# Designing a minibinder against a Corynebacterium tail terminator

The target is a tail terminator protein from Corynebacterium, or possibly one domain of it.

Target sequence: MVTALELVIEVLAEATGLPVSSKVQRGASGVFLRVEQAAPTAFSPSHDKTMIIVQVYGPHTQLEDILEIIGRCRDFLRFELAGQVPAIVGWDEVSGPVEFPDPDIQDTYARWQFVGYVFTTLA

Starting minibinder, 65 residues: NRPPRRVRTLEELLEYLREVKASGRAEDLTKDEVYTMALAAALRSGISSEDEIMAFMEKFWELLQ

Backbone model:
Amino acid sequence: MVTALELVIEVLAEATGLPVSSKVQRGASGVFLRVEQAAPTAFSPSHDKTMIIVQVYGPHTQLEDILEIIGRCRDFLRFELAGQVPAIVGWDEVSGPVEFPDPDIQDTYARWQFVGYVFTTLA
Amino acid sequence: NRPPRRVRTLEELLEYLREVKASGRAEDLTKDEVYTMALAAALRSGISSEDEIMAFMEKFWELLQ
Repeated sequence: MVTALELVIEVLAEATGLPVSSKVQRGASGVFLRVEQAAPTAFSPSHDKTMIIVQVYGPHTQLEDILEIIGRCRDFLRFELAGQVPAIVGWDEVSGPVEFPDPDIQDTYARWQFVGYVFTTLA
Repeated sequence: NRPPRRVRTLEELLEYLREVKASGRAEDLTKDEVYTMALAAALRSGISSEDEIMAFMEKFWELLQ
């Protein structure tokens, strides 16, 4: 079984060429992405609906890069996601990009995030 | 069994499914495949209401029956 989280990590890593994982990448010197998911809910007998949070971290001095990257990720999920992976059916945005500091590392890193639902096939 | 690339909207999906049925190929599509096509087309059309999406999924499957 491949999780919605793993699928979204894969497609964003390919689309951006940046480090993408489910965890904070301590020791990173540039911009990286973190993806989180909530528990999936059944949408139909053959589909799951999963809330996904996409977070872009970077040094405060790289704010323009952070904003460019999060905009690219948002547009990719909204407009280009279909057909990238057989298991992914589509994306429905919940909220657009907003700054949401990570209290553990906010002295050195900014964090911006957006939220959406990814729809996947169970087969 | 994915629809042709020209099928992206709910209206285009409706036309495609009518063609499939008219040509005697309705048995080539499973319920899950039709539901997936309808979900994808609804999301592309900006529909976020779960009730509306499910209604389209059921409508398109019923069309082929």

The site lies mainly on the target's strands, where Phe43, Val89, Gly90 and Phe119 offer a nonpolar surface beside the polar Ser46, His47 and Lys49. The binder covers it with its second and third helices. All structures here are predicted, and every statement about binding is computed from them rather than measured.

Each trial mutates the best design so far, initially the starting sequence.

## 1. D32K, L39V, L43I

Binder Asp32 hydrogen-bonds to target Ser46. Leu39 sits among the target's Phe43, His47, Val89 and Phe119, and Leu43 covers its Gly90 and Phe119. The mutations are predicted to weaken binding greatly, leaving no reliable pose. Reshaping both leucines may loosen the nonpolar core, while lysine cannot accept a hydrogen bond as aspartate does.

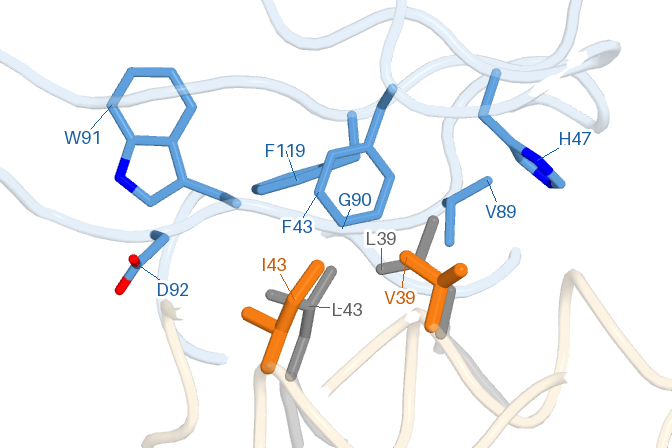
L39V and L43I near target Phe43, His47, Val89 and Phe119, with old side chains gray, new ones orange and target residues blue. These views use one predicted model apiece and draw its polar contacts as dashes; some don't hold up in repeat predictions, and the text doesn't count them.

## 2. T36S, L39Y

Binder Thr36 hydrogen-bonds to target His47 and rests against Val89, both of which Leu39 also touches. Predicted affinity is far lower, and the binder's placement becomes uncertain. Serine keeps the hydroxyl but loses a methyl group, and tyrosine may be too bulky for the leucine's space.

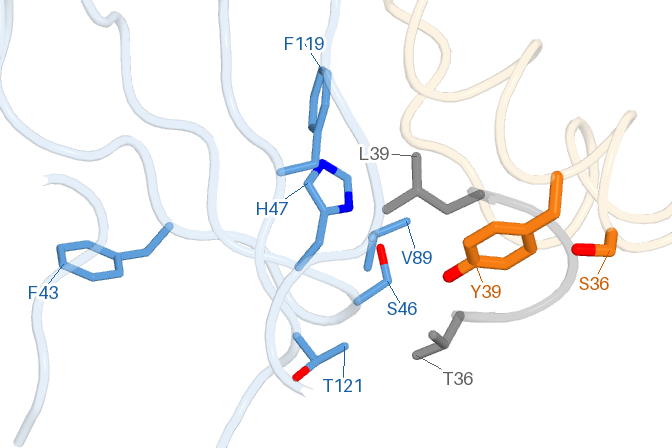
L39Y and T36S beside target Phe43, His47, Val89 and Phe119.

## 3. D32Q, M57I

Asp32 is the binder's link to target Ser46, whereas Met57 only grazes target Phe43, Ser44 and His47. This pair is predicted to weaken binding sharply. No dependable complex emerges, so the cause is unclear, though neutral, longer glutamine may partner the serine less well.

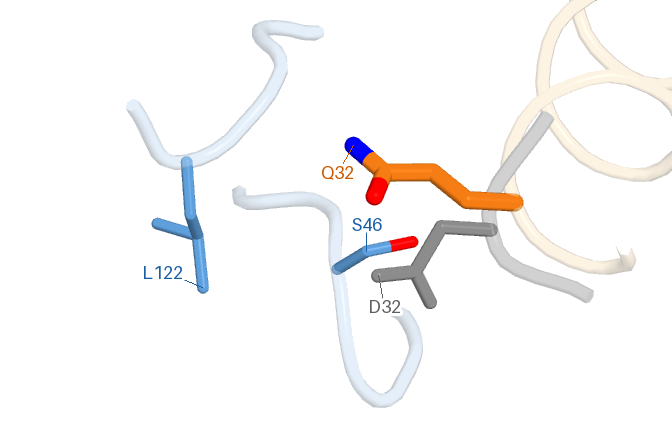
D32Q with target Ser46 and Leu122.

## 4. L39I, A40S, R44P

In the binder's second helix, Leu39 occupies the middle of the site, Ala40 brushes target Val89, and Arg44 just reaches target Ala82. Predicted affinity is much lower, with no trustworthy pose. Proline is a likely contributor because it interrupts helical hydrogen bonding, but its effect is not isolated.

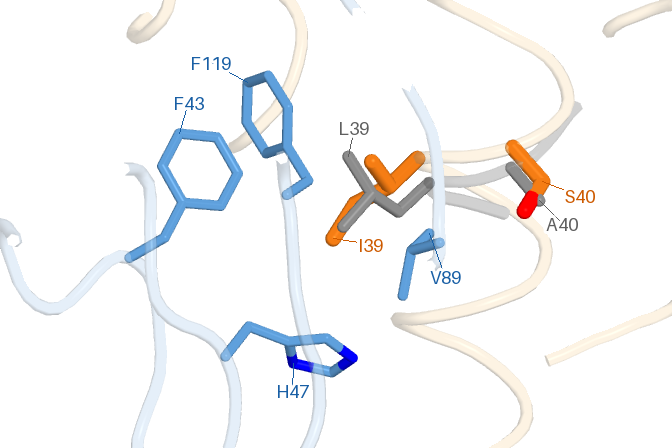
L39I and A40S facing target Phe43, His47, Val89 and Phe119.

## 5. S48N, I53F

Binder Ser48, in a loop, has marginal contact with target Asp92, and Ile53 leans on target Phe43. The variant has far lower predicted affinity and cannot be placed with confidence. A rigid phenyl ring may crowd the spot where isoleucine fits.

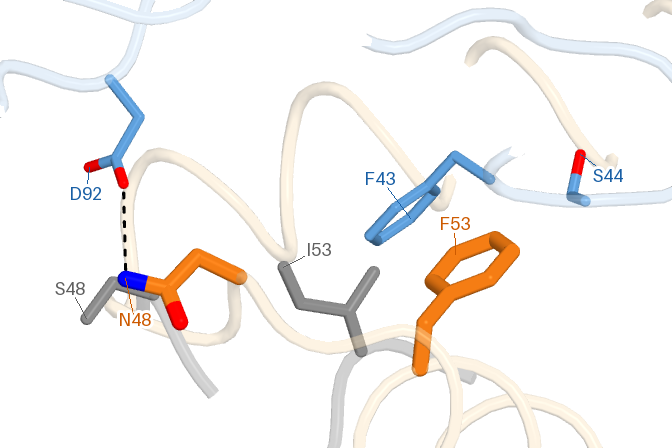
S48N and I53F near target Phe43, Ser44 and Asp92.

## 6. N1S, R2I

At the binder's N-terminus, Asn1 has no lasting target contact, and Arg2 skims target Gly83 and Pro86. Predicted affinity is essentially unchanged. Neither new residue holds on to the target, although binder Val7 now meets target Ala82. The tip seems to contribute little in this design, and the mutations are not kept.

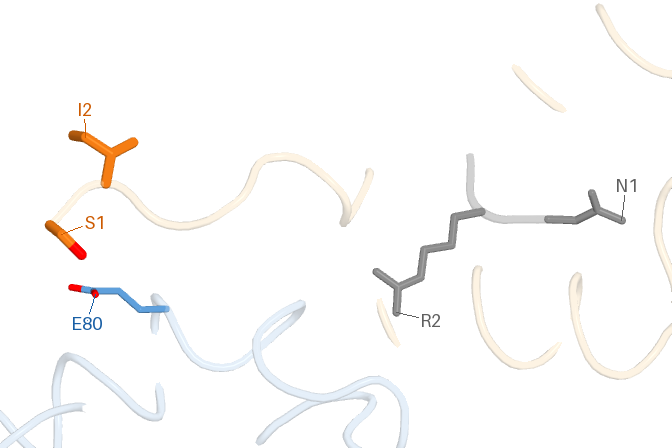
R2I and N1S with target Glu80, the old binder overlaid on the new pose.

## 7. A40M, S48R, E50W

Binder Glu50 forms a salt bridge with target Lys49 and lies against Phe43. Ala40 and Ser48 lightly touch target Val89 and Asp92, respectively. Together the mutations are predicted to weaken binding severely, and no convincing pose remains. Tryptophan cannot form the salt bridge, and three larger side chains may be hard to accommodate.

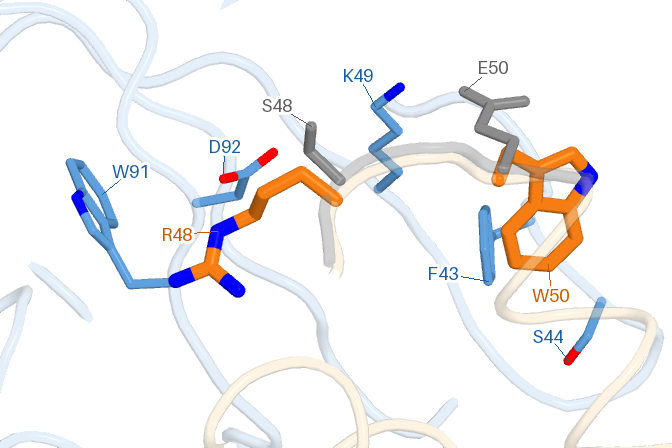
E50W and S48R, overlaid on the earlier pose, near target Phe43, Lys49 and Asp92.

## 8. T36V, E50L, M57F

Thr36 and Glu50 make the binder's polar links to target His47 and Lys49, while Met57 sits at the edge of target Phe43. Predicted affinity is far lower, with the docking unresolved. Removing both the hydroxyl and the carboxylate probably costs more than the added nonpolar surface returns.

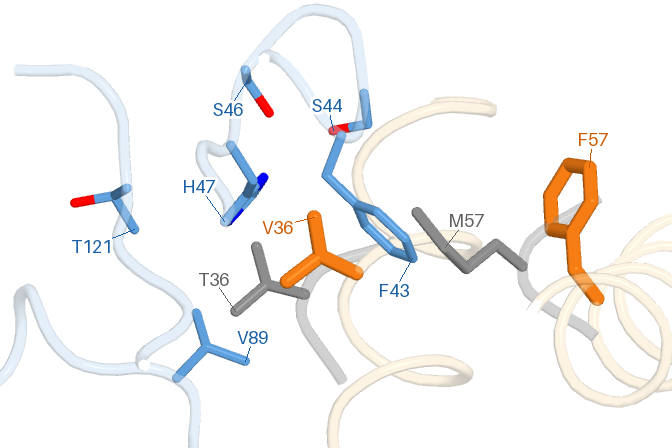
T36V and M57F with target Phe43, Ser44, His47 and Val89.

## 9. L43F, M57L

Binder Leu43 lies over target Gly90 and Phe119, and Met57 makes only glancing contacts around target Phe43. The pair is predicted to weaken binding greatly and gives no reliable complex. Glycine lets a helix approach closely, which may leave too little room for phenylalanine, though losing the methionine could also matter.

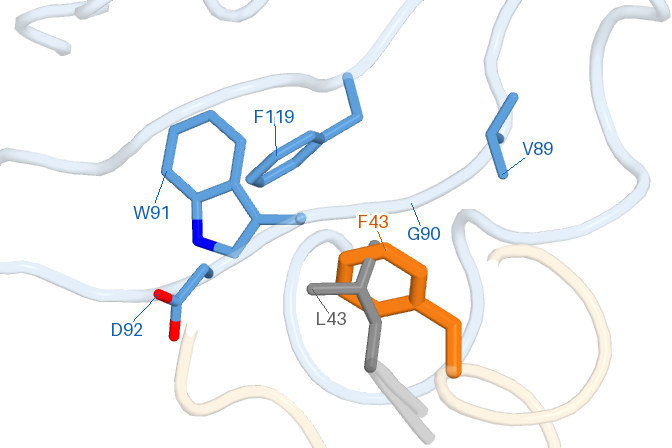
L43F against target Val89, Gly90, Trp91, Asp92 and Phe119.

## 10. P4N, M54H

Binder Pro4 has no steady partner on the target, and Met54 contacts target Phe43. These mutations are predicted to strengthen binding, and both enter the best design so far.

His54 still touches target Phe43 and adds a hydrogen bond to its backbone. Asn4 brushes target Phe79, Glu80 and Ala82, while binder Arg2, Arg6 and Val7 settle against target Phe79, Gly83 and Ala82, respectively. Histidine plausibly helps by combining a flat ring with a polar nitrogen, and removing proline may let the N-terminal loop lie along the target. Their contributions cannot be separated.

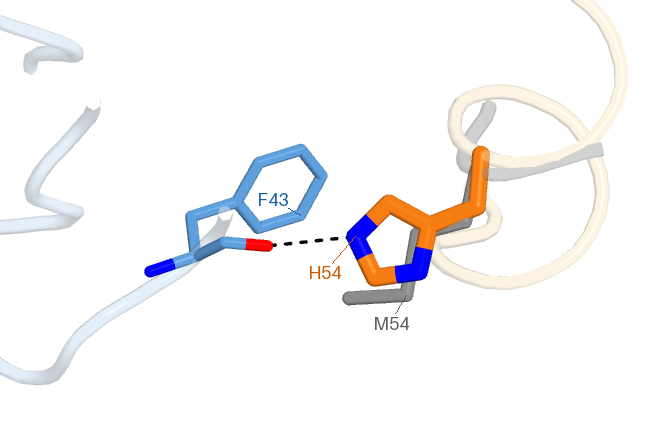
M54H beside target Phe43.

## 11. R6H, L43M

Binder Arg6 now lies along target Gly83 and Gln84, and Leu43 still covers target Gly90 and Phe119. Predicted affinity is lower. His6 only skims the target loop, whereas Met43 keeps the leucine's contacts and adds target Trp91 and Asp92. Binder Asn4 also rests on target Phe79. The looser loop contact or methionine's flexibility may outweigh these additions.

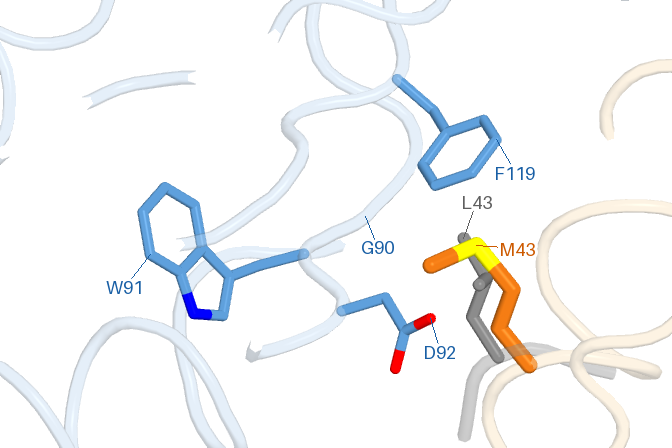
L43M with target Gly90, Trp91, Asp92 and Phe119.

## 12. V7P, L10Y, T36H

Binder Val7 touches target Ala82, Leu10 has no stable target contact, and Thr36 engages target His47 and Val89. The variant's predicted affinity is much lower, and its pose is uncertain. Histidine may be too large for the threonine's place, and the other mutations could disturb the binder's loop or first helix.

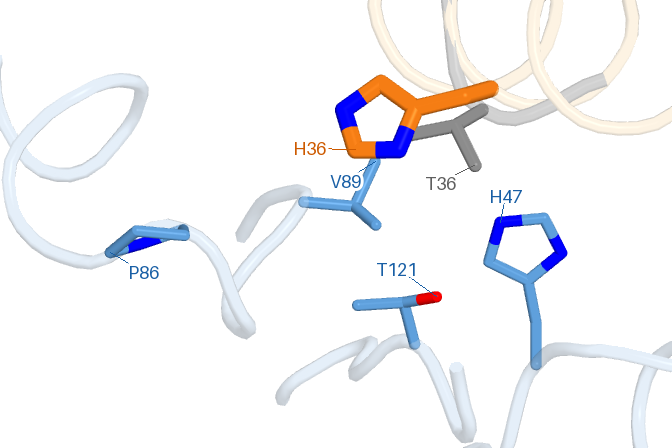
T36H near target His47, Pro86, Val89 and Thr121.

## 13. A40Y, I53M

Binder Ala40 scarcely reaches target Val89, while Ile53 sits against target Phe43. The mutations are predicted to weaken binding by a large margin. Tyr40 contacts target Ala82 and Val89, and Met53 contacts target Phe43 and Phe119. However, binder Arg2, Arg6 and Met57 lose their packing against target Phe79, Gly83 and Ser44, respectively. The tyrosine may gain its contacts by displacing the N-terminal loop.

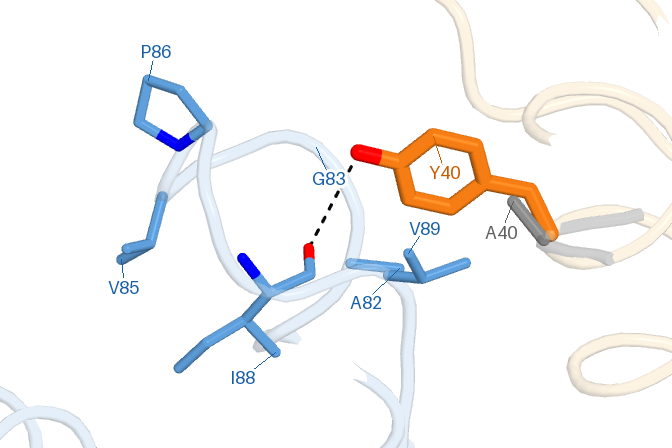
A40Y among target Ala82, Gly83, Pro86 and Val89.

## 14. Y35S, A40I, S48H

Binder Tyr35 rests on target Pro45, while Ala40 and Ser48 graze target Val89 and Asp92. Predicted affinity is lower than for the best design so far.

The pose shifts. Ile40 meets target Val89, His48 hydrogen-bonds to target Asp92, and binder Arg5 bonds to the backbone of target Pro86. Ser35 only brushes target His47, and binder Arg2, Arg6 and Val7 lose contacts gained in trial 10. The new bonds apparently do not repay the lost ring and loop packing.

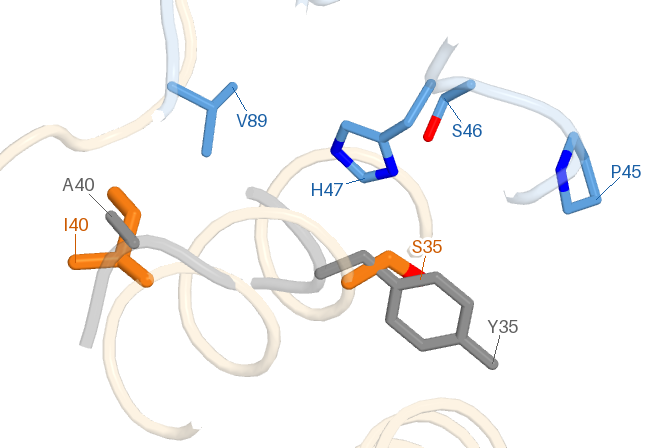
Y35S and A40I with target Pro45, Ser46, His47 and Val89.

## 15. L39K, L43T, H54L

Binder Leu39 and Leu43 cover the nonpolar patch around target Phe119, and His54 bonds to the backbone of target Phe43. This combination is predicted to weaken binding drastically, with no credible pose. Burying lysine's charge is probably costly, threonine offers less nonpolar surface, and leucine cannot replace the histidine's hydrogen bond.

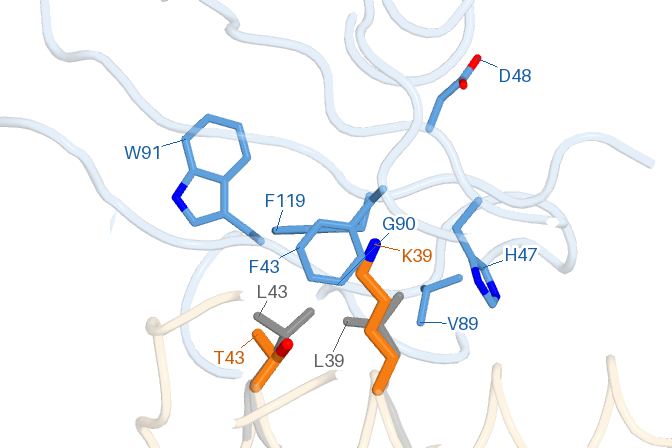
L39K and L43T, overlaid on the earlier pose, near target Phe43, Val89, Gly90 and Phe119.

## 16. T9S, Y16L, L39I

Binder Thr9 and Tyr16 have no persistent target contacts, while Leu39 touches target Phe43, His47, Val89 and Phe119. Predicted affinity is higher, and all three mutations join the best design so far.

Ile39 keeps the same partners, and Ser9 and Leu16 stay off the interface. Binder Leu43 and Glu50 gain packing against target Asp92 and Lys49, while Met57 loses it against target Ser44. Isoleucine may fit more snugly, or the other mutations may adjust the fold; the contacts do not decide this. The result suggests that A40S or R44P drives the loss in trial 4.

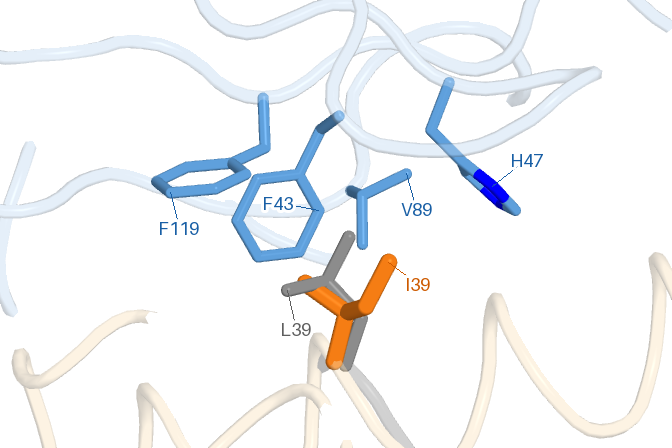
L39I among target Phe43, His47, Val89 and Phe119.

## 17. L13A, I39L, A40S

Binder Leu13, in the first helix, has no steady target contact. Ile39 fills the center of the site, and Ala40 grazes target Val89. The mutations are predicted to weaken binding greatly. Contacts at the mutated positions are unchanged, but binder Asn4 loses a hydrogen bond to the backbone of target Ala82, and Arg6 leaves target Gly83 and Gln84. A cavity at position 13 or a hydroxyl at position 40 might unsettle the loop indirectly.

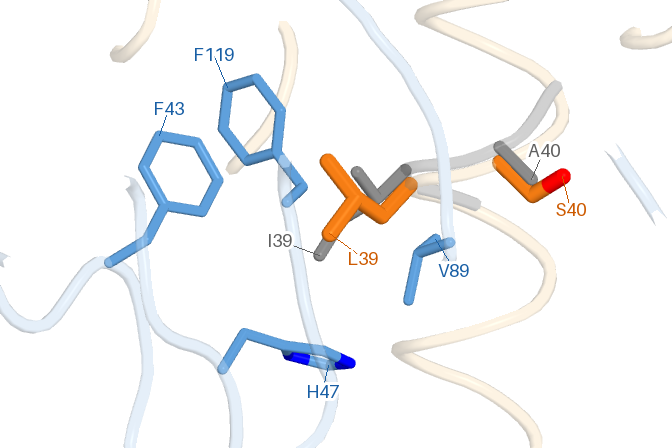
I39L and A40S beside target Phe43, His47, Val89 and Phe119.

## The final design and what the target wants

The overall best comes from trial 16 and carries P4N, T9S, Y16L, L39I and M54H. Its predicted affinity is far higher than the starting design's, and its interface is modelled with confidence.

Final sequence: NRPNRRVRSLEELLELLREVKASGRAEDLTKDEVYTMAIAAALRSGISSEDEIHAFMEKFWELLQ

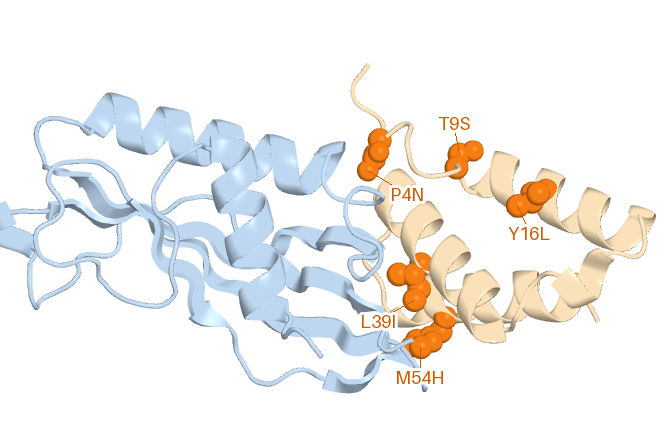
The final complex, with the target pale blue, the binder pale orange and side chains that differ from the start as orange spheres.

The predictions favor medium-sized aliphatic side chains at the binder's center: Ile39 among target Phe43, His47, Val89 and Phe119, Leu43 over target Gly90, and Ile53 with Met57 against target Phe43. Around them they favor matched polar groups. Binder Asp32, Thr36 and His54 hydrogen-bond to target Ser46, His47 and the Phe43 backbone, respectively, and binder Glu50 pairs with target Lys49.

The binder's N-terminal loop extends this interface. Arg2 forms a salt bridge with target Asp75, Asn4 bonds to the backbone of target Ala82, and Arg6 and Val7 lie along target Ala82 to Gln84.

The predictions disfavor designs with aromatic rings at binder positions 39, 43 or 53, a charge at 39, replacements for Ala40, proline within the second helix, or missing polar partners. These mutations all come in combinations, so each warning is an inference. Added contacts do not raise predicted affinity in any trial where the N-terminal loop also loses its grip.